Mutating a nanobody against a DUF5655 protein

The target is a DUF5655 domain-containing protein from Alphaproteobacteria: MKFAQSLGSDVEIAPKKTSVSLRRKKQFALITPAIKTRIDLGVALKGEEPTARLETYNAMCSHRIRLEAVSDFDDDAKGWVKDAYSRSG

The starting nanobody, numbered sequentially along its chain: DVQLQESGGGLVQAGGSLRLSCAASGSLDLFETKGWWRQAPGKEREFVARIDSKGTTKLADSVKGRFTISIDSAENTLALQMNRLKPEDTAVYYCFAELILEYWGQGTQVTVSS

This is the structural model for those sequences.
Amino acid sequence: MKFAQSLGSDVEIAPKKTSVSLRRKKQFALITPAIKTRIDLGVALKGEEPTARLETYNAMCSHRIRLEAVSDFDDDAKGWVKDAYSRSG
Amino acid sequence: DVQLQESGGGLVQAGGSLRLSCAASGSLDLFETKGWWRQAPGKEREFVARIDSKGTTKLADSVKGRFTISIDSAENTLALQMNRLKPEDTAVYYCFAELILEYWGQGTQVTVSS
């Protein structure tokens, strides 16, 4: 079972043209293979102060985390996804 | 979206060998786990082999000693070397890669004739 499904049984995984949306009542994360060497992990954390790792993104997912290696999907990144999940329910 | 495309399937006599390849649209090094599953007609999909980001491999008991999984970083491909093939290895073979969620290829047919 993958991290996305470990968040809760109510997570819908919705493929889009270039990305995969994670949803409950609304989208809380968006996984986009931005370039060959980077995955952009969008998270719905409206109101959260941006940091170097938690960058401003767009209206659909207020922030993004750049994943350029497996180690970038660390406890901080997982925590942000869990927070977005919690807010979307 | 991450795209995975299998190749190298076909018809082979029992005792023969095949090498499957999986090409990815993004770097395979971005994924925690990469591997192969297979599905024979009328059966559920079953695990074949995986390799993690540290290079640690695991193979299903039914293929240990006959199959080898590897990554070619220069070609950005995942490979499955299949030796001493048996008719029961006949299946559609699927490549998968995992980070956050699973990504799957469309599959390649392997048919082993007796």
């Amino acid at each position: 079972m993958k991290f996305a499904q470990s968040l809760g049984s109510d997570v819908e995984i919705a493929p889009k043209k270039t990305s995969v949306s994670l949803r409950r009542k609304k989208q809380f994360a968006l996984i986009t293979p931005a370039i060959k060497t980077r995955i952009d992990l969008g998270v719905a954390l409206k109101g959260e102060e941006p940091t170097a790792r938690l960058e401003t993104y767009n209206a659909m997912c207020s922030h993004r985390i750049r994943l350029e290696a497996v180690s970038d999907f660390d406890d901080d990144a997982k925590g942000w996804v869990k927070d977005a999940y919690s807010r979307s329910g | 979206d991450v795209q995975l495309q299998e190749s190298g399937g076909g018809l082979v006599q029992a005792g023969g060998s095949l090498r499957l390849s999986c090409a990815a649209s993004g770097s395979l090094d971005l994924f925690e786990t990469k591997g192969w599953w297979r599905q024979a007609p009328g059966k559920e999909r079953e695990f074949v082999a995986r390799i993690d980001s540290k290079g640690t491999t695991k193979l299903a008991d039914s293929v240990k000693g006959r199959f080898t999984i590897s990554i070619d970083s220069a070609e950005n491909t995942l490979a499955l070397q299949m030796n001493r093939l048996k008719p029961e290895d006949t299946a559609v073979y699927y490549c998968f890669a995992e980070l956050i969620l699973e990504y799957w290829g469309q599959g390649t047919q392997v048919t082993v004739s007796s």

All structures and outcomes here are predictions, and none comes from an experiment.

What happens with lysine in place of Asp29 in the binder's CDR1 and tryptophan in place of Ser53 in CDR2?

Result: The pair is computed to be favorable and becomes the reference, the design that subsequent candidates build on and are compared with. Lys29 only grazes the target's Val70, as aspartate did. Trp53 keeps serine's contact with Val70 and reaches Ser71 in the same helix. Its broad ring may cover that helix better, but the mutations' effects cannot be separated.

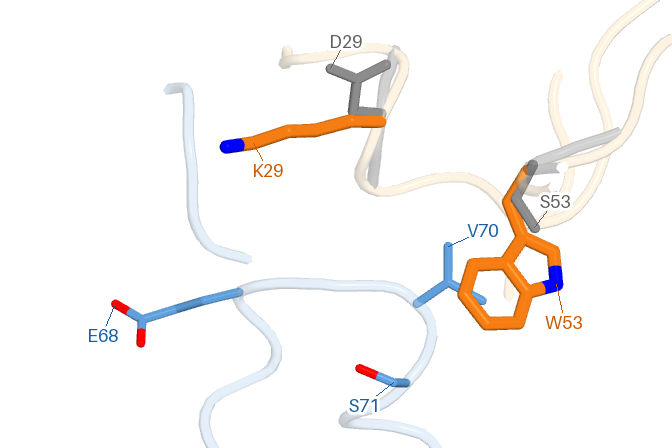
Trp53 and Lys29 near the target's Glu68, Val70 and Ser71, with old side chains gray, new ones orange and target residues blue. Here and below, any dashes link polar atoms that lie close in one sampled model; the discussion ignores those that don't recur across predictions.

How does arginine in place of Glu32, in CDR1, fare?

Result: It is computed to be unfavorable. Both side chains rest against the target's Val70, so local contacts say little about the charge reversal. Elsewhere, the binder's Leu101 gains the target's Ile13, while its Glu98 loses a hydrogen bond to the backbone of target Lys2.

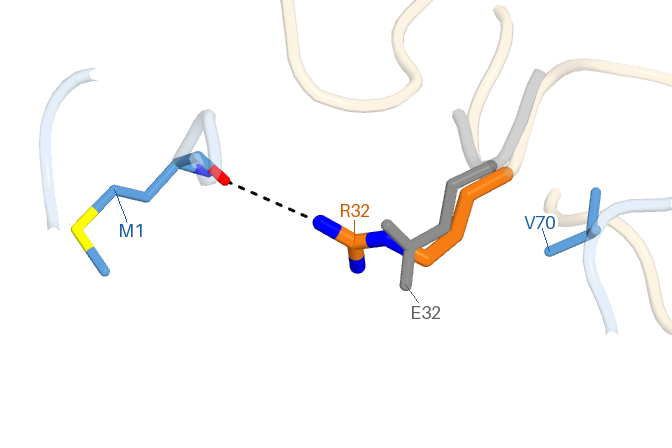
Arginine in place of Glu32, with the target's Met1 and Val70.

What about aspartate in place of Ser27 in CDR1, together with glycine in place of Tyr103 in CDR3?

Result: This candidate is computed to be strongly unfavorable. In the reference, Ser27 makes a backbone-to-backbone hydrogen bond with the target's Lys36, and Tyr103 brushes the target's Val20 and Ile31. The candidate has no reliable placement on the target, and either mutation could be responsible.

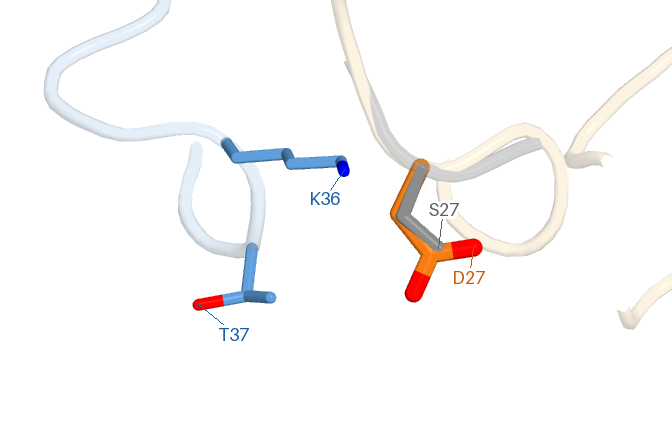
Aspartate in place of Ser27, laid onto the reference's pose beside the target's Lys36 and Thr37.

What does leucine in place of Glu102 do in CDR3?

Result: The mutation is computed to be strongly unfavorable. Glutamate forms a salt bridge with the target's Lys2, whereas leucine touches the lysine but cannot pair with its charge, which probably explains the decline. The binder's Phe31 also loses the target's Ile39, while its Leu101 picks up Ile13.

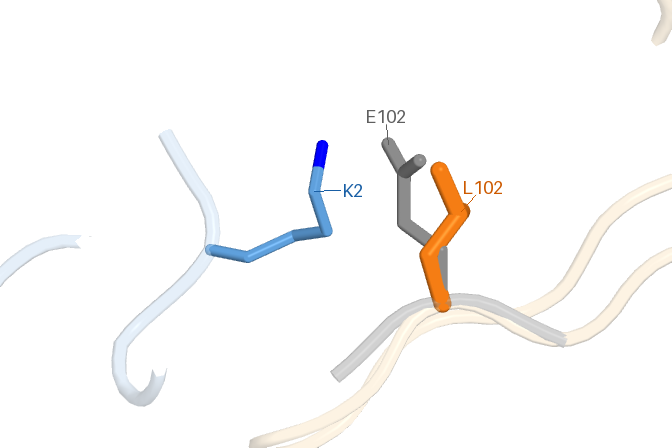
Leucine in place of Glu102, next to the target's Lys2.

Suppose aspartate in place of Ser27 comes with alanine in place of Ile100, in CDR3?

Result: The combination is computed to be strongly unfavorable. Ile100 hydrogen-bonds backbone to backbone with the target's Phe3 and Ala4, and nestles against its hydrophobic Ile31, Leu41 and Phe73. Alanine would leave much of that space empty. The candidate cannot be placed with confidence, but that was also true of the earlier Asp27 candidate, so alanine's share is unknown.

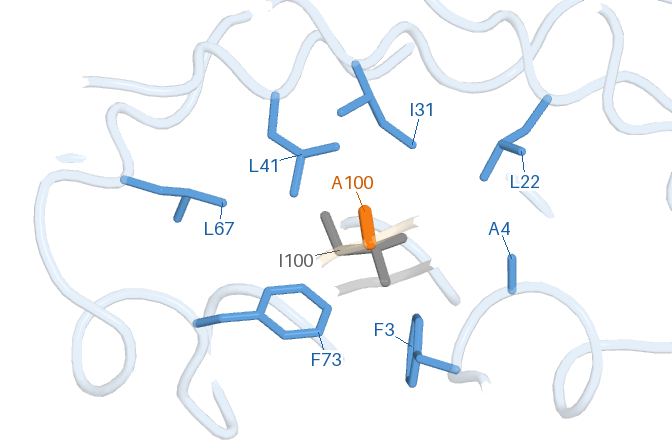
Alanine in place of Ile100, laid onto the reference's pose among the target's Phe3, Ala4, Ile31, Leu41 and Phe73.

And tyrosine in place of Ile100, on its own?

Result: The change is computed to be strongly unfavorable. Isoleucine's well-defined contacts give way to an uncertain pose. A rigid ring with a polar hydroxyl is probably a poor fit for the greasy space between the target's Ile31, Leu41 and Phe73.

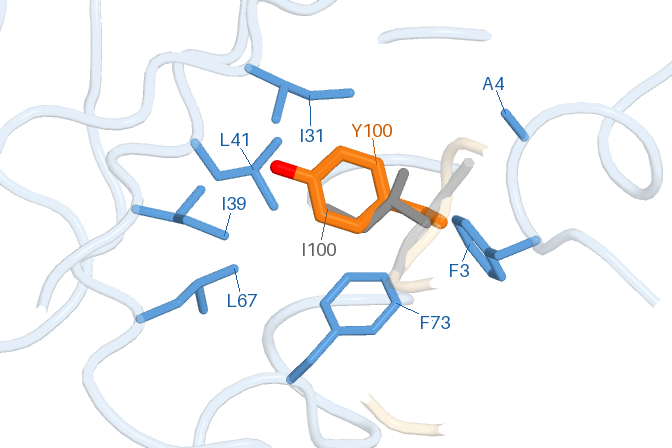
Tyrosine in place of Ile100, laid onto the reference's pose near the target's Ile31, Leu41 and Phe73.

Where does histidine in place of Tyr103 lead?

Result: This CDR3 mutation is computed to be unfavorable. Tyrosine lightly touches the target's Val20 and Ile31, while the smaller, more polar histidine makes no consistent contact. Tyrosine may shelter the edge of that hydrophobic patch or support the binder's own loop.

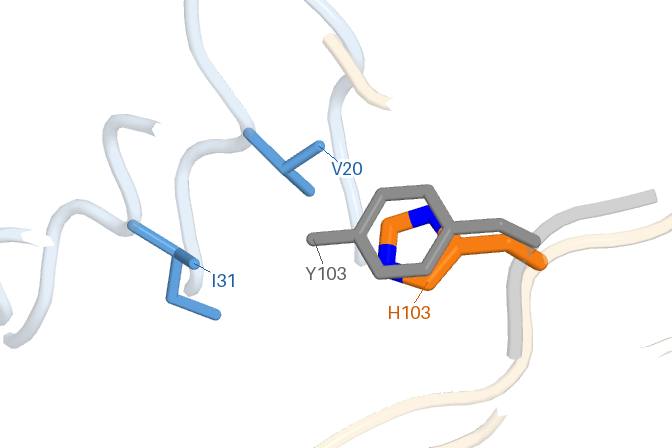
Histidine in place of Tyr103, with the target's Val20 and Ile31.

What is the effect of aspartate in place of Glu98, in CDR3?

Result: It is computed to be about neutral, and Glu98 stays. The shorter acid still lies against the target's Lys2 but drops the hydrogen bond to its backbone, and the binder's Trp53 loses the target's Ser71. Neither contact appears essential.

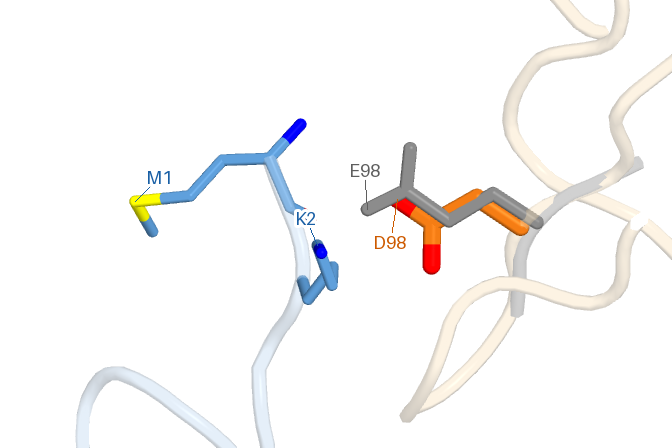
Aspartate in place of Glu98, beside the target's Met1 and Lys2.

How about leucine in place of Gly26, in CDR1?

Result: Leu26 is computed to be favorable and joins the reference. Glycine merely skims the target's Lys36, whereas leucine settles against Pro33, Lys36 and Ile39, plausibly covering nonpolar surface that glycine cannot reach. The binder's Leu101 gains the target's Ile13 too. The improvement comes despite the binder's Phe31 losing Ile39 and its Glu98 losing the hydrogen bond to Lys2.

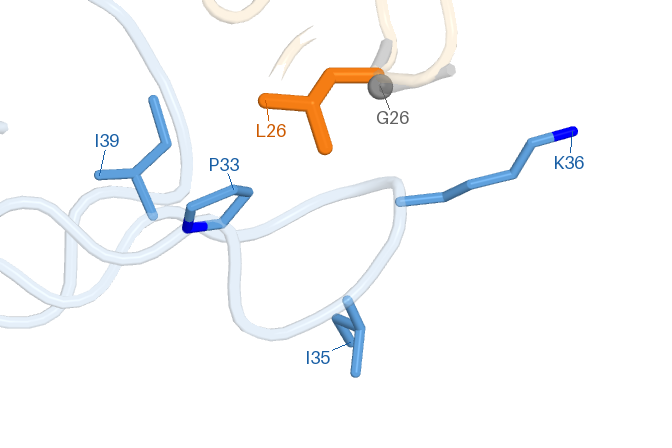
Leucine in place of Gly26, with the target's Pro33, Ile35, Lys36 and Ile39.

What follows from phenylalanine in place of Leu26?

Result: The swap is computed to be strongly unfavorable. The ring keeps the target's Pro33 and Lys36 but trades Ile39 for Ile35. The binder's Asp1 loses its backbone hydrogen bond with target Thr18 and its Trp53 loses Ser71, although its Glu98 regains the bond to Lys2. These scattered changes suggest that the ring nudges the whole binder out of position.

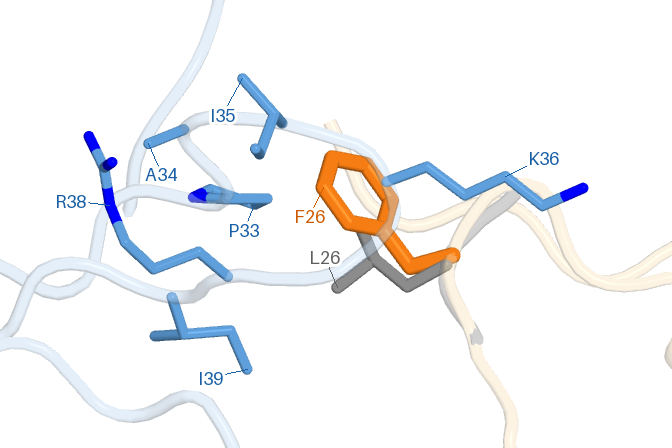
Phenylalanine in place of Leu26, with the target's Pro33, Ile35, Lys36 and Ile39.

What if CDR1 carries tyrosine in place of Leu30?

Result: That is computed to be strongly unfavorable. Leucine sits against the target's Thr37, Arg38 and Glu68, and with tyrosine the complex has no dependable pose. Although those neighbors are polar, their carbon-rich portions may form a seat better suited to a compact aliphatic side chain.

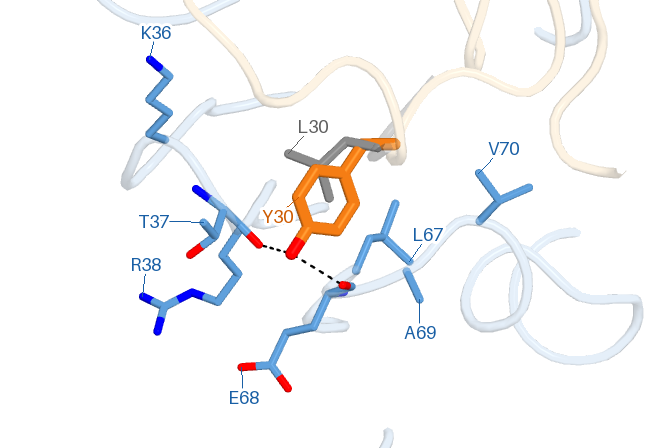
Tyrosine in place of Leu30, near the target's Thr37, Arg38 and Glu68.

How does CDR3 respond to leucine in place of Ile100 and phenylalanine in place of Leu101?

Result: Together they are computed to be unfavorable. Leu100 keeps the backbone hydrogen bonds and touches the target's Phe3 and Phe73, but loses Ile31 and Leu41. Phe101 retains the target's Ile13 and Val20 while also letting go of Ile31. Both residues remain hydrophobic, so shape is the likely issue, though neither can be singled out.

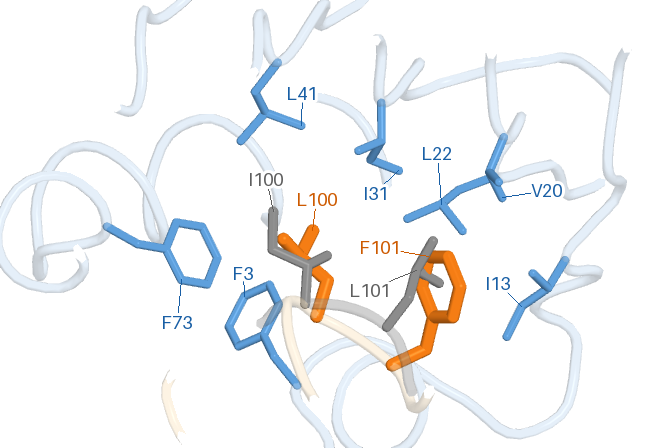
Leucine in place of Ile100 and phenylalanine in place of Leu101, among the target's Phe3, Ile13, Val20, Ile31, Leu41 and Phe73.

What comes of phenylalanine in place of Glu98?

Result: Phe98 is computed to be unfavorable. It still touches the target's Lys2, but the binder's Ile100 loses its backbone hydrogen bond with target Ala4. Since aspartate was tolerated, the site may prefer an acid near the lysine, or simply a less bulky side chain.

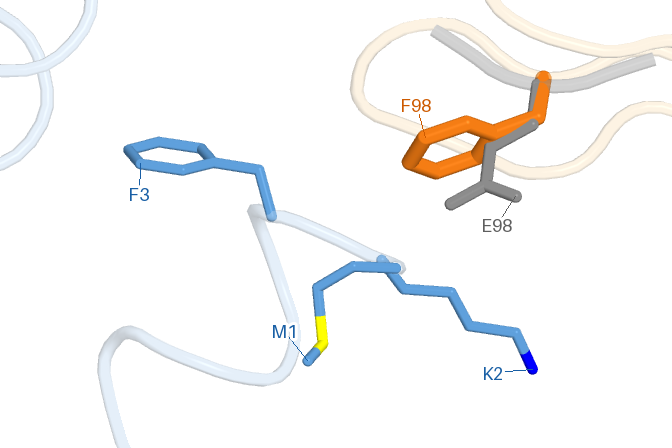
Phenylalanine in place of Glu98, with the target's Met1, Lys2 and Phe3.

What about histidine in place of Leu30 alongside phenylalanine in place of Ile100?

Result: The double mutation is computed to be strongly unfavorable. No convincing pose emerges. Rings replace aliphatic side chains both at the CDR1 contact with the target's Thr37, Arg38 and Glu68 and at the CDR3 contact with its Ile31, Leu41 and Phe73. Either could be disruptive.

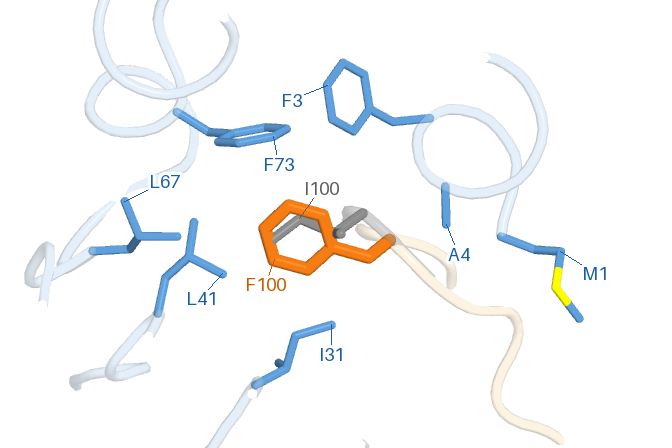
Phenylalanine in place of Ile100, among the target's Phe3, Ile31, Leu41 and Phe73.

How does isoleucine in place of Leu101 compare?

Result: It is computed to be favorable, making this candidate the new reference. Both isomers contact Ile13, Val20 and Ile31 on the target's strands, so the partners alone do not explain the gain. Isoleucine branches closer to the backbone, which may fit this surface more snugly or favor an extended CDR3 conformation.

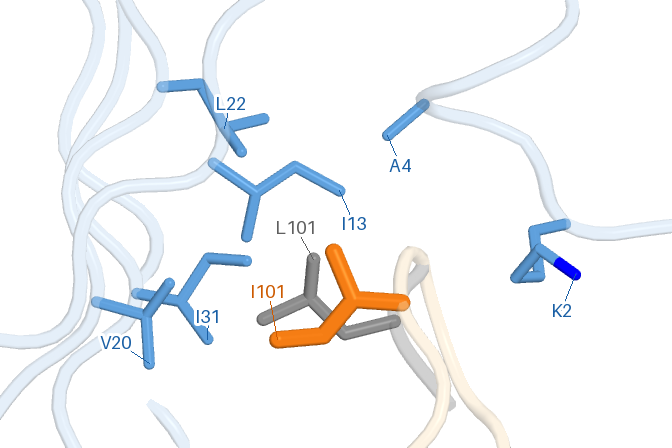
Isoleucine in place of Leu101, with the target's Ile13, Val20, Leu22 and Ile31.

And tyrosine in place of Ile101?

Result: The mutation is computed to be unfavorable. Tyrosine keeps the target's Ile13 and Val20 and reaches Met1, but gives up Ile31, as Phe101 did. Added contacts from the binder's Val2 and Leu26 to the target's Pro33 and Lys36, respectively, do not compensate. A ring seems to sit poorly against Ile31.

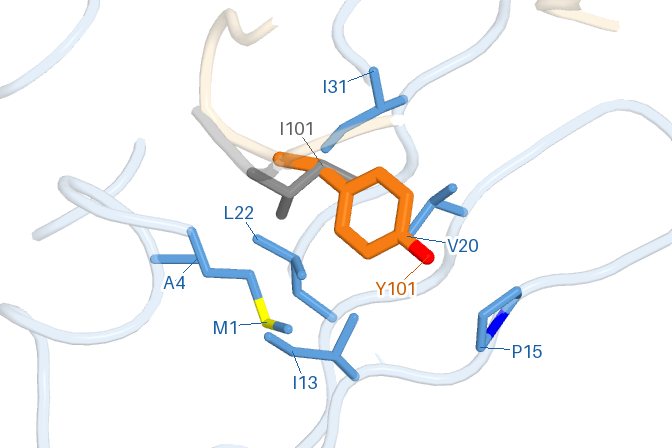
Tyrosine in place of Ile101, with the target's Met1, Ile13, Val20 and Ile31.

What happens with arginine in place of Ser27 and leucine in place of Ile101?

Result: This pairing is computed to be unfavorable. Arg27 preserves the backbone hydrogen bond with the target's Lys36 and lies along Lys36 and Thr37, while the binder's Leu30 loses target Arg38. Leu101 has the same partners as isoleucine. Returning to leucine undoes an earlier gain, so arginine need not be the cause.

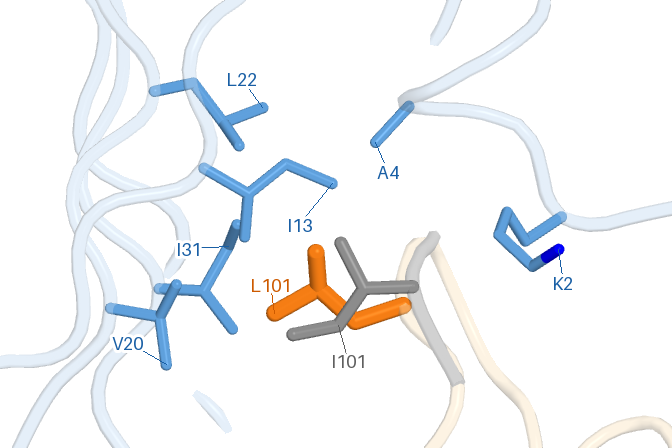
Leucine in place of Ile101, near the target's Ile13, Val20 and Ile31.

How does CDR1 take threonine in place of Ser27 and valine in place of Phe31?

Result: These mutations are computed to be strongly unfavorable. Thr27 touches the target's Lys36 and Ile39 and still bonds to the Lys36 backbone, but no longer through its own backbone. Val31, like phenylalanine, only grazes target Val70. The binder's Leu26 loses the target's Pro33 and Ile39, and its Asp1 switches its hydrogen bond from Thr18 to Lys17. CDR1 appears to shift, though which mutation drives this is unresolved.

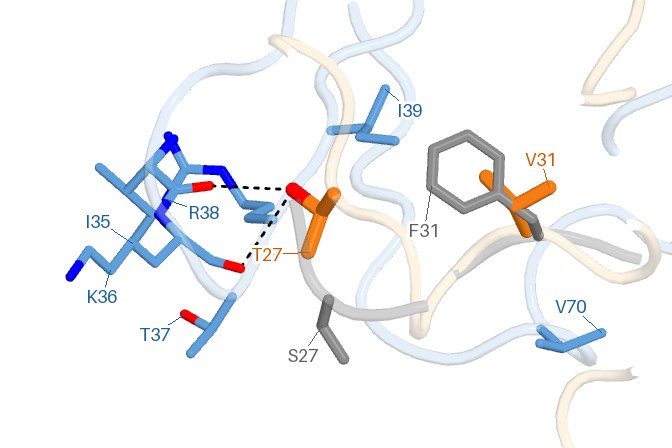
Threonine in place of Ser27 and valine in place of Phe31, with the target's Lys36, Ile39 and Val70.

What does histidine in place of Leu30 do alone?

Result: By itself it is computed to be strongly unfavorable. Histidine keeps the target's Thr37 and Glu68 and adds a hydrogen bond to the Thr37 backbone, but loses Arg38 and Ile39. The binder's Leu26 also slips from target Pro33 toward Lys36. The new polar bond apparently cannot replace leucine's nonpolar fit.

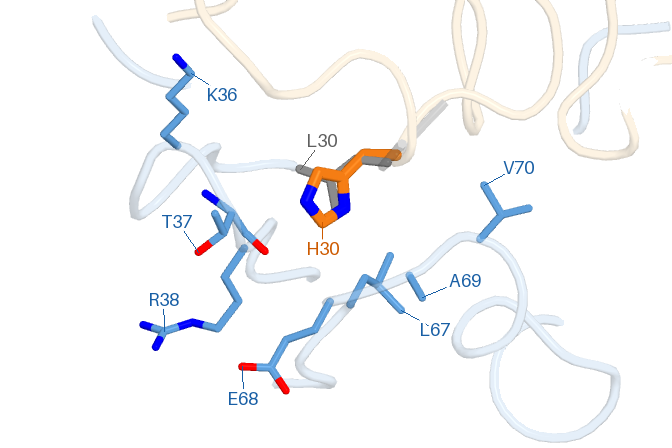
Histidine in place of Leu30, with the target's Thr37, Arg38 and Glu68.

The best design overall carries Leu26, Lys29, Trp53 and Ile101. It is computed to be much more favorable than the start, with a confidently predicted interface.

Its sequence: DVQLQESGGGLVQAGGSLRLSCAASLSLKLFETKGWWRQAPGKEREFVARIDWKGTTKLADSVKGRFTISIDSAENTLALQMNRLKPEDTAVYYCFAELIIEYWGQGTQVTVSS

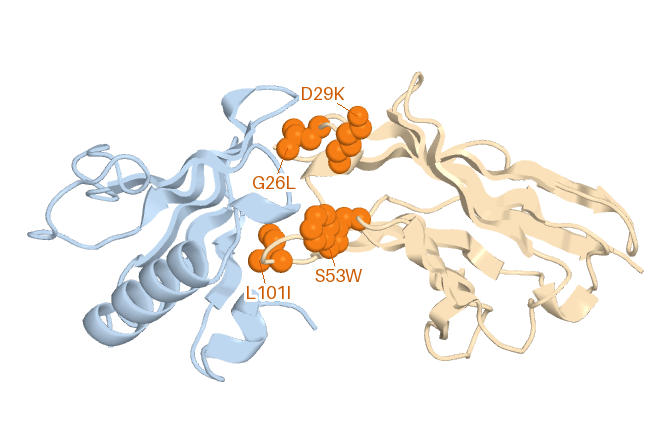
The final complex, with the target pale blue, the binder pale orange and side chains that differ from the start as orange spheres.

For this target, the predictions favor branched aliphatic side chains at the heart of the interface. In the binder's CDR3, Ile100 meets the target's Ile31, Leu41 and Phe73 while bonding to the Ala4 backbone, Ile101 covers Ile13, Val20 and Ile31, and Leu99 adds contact with Phe73. In CDR1, Leu26 rests on the target's Pro33 and Ile39, and Leu30 on Thr37 through Ile39 and Glu68. Between these leucines, Ser27 supplies a backbone hydrogen bond to target Lys36.

Around this core, they favor keeping the binder's Glu32 and Trp53 at the target's Val70 helix, although Trp53 was only tested together with Lys29. They also favor an acid at binder position 98 beside target Lys2, Tyr103 over histidine, and Glu102 over leucine, even though the Glu102 salt bridge is not evident in the final model.

The main things to avoid are rings at binder positions 26, 30, 100 and 101, and loss of the acids. Every candidate that did either is computed to be unfavorable, even where it gained contacts, suggesting that this surface rewards a close fit more than added bulk.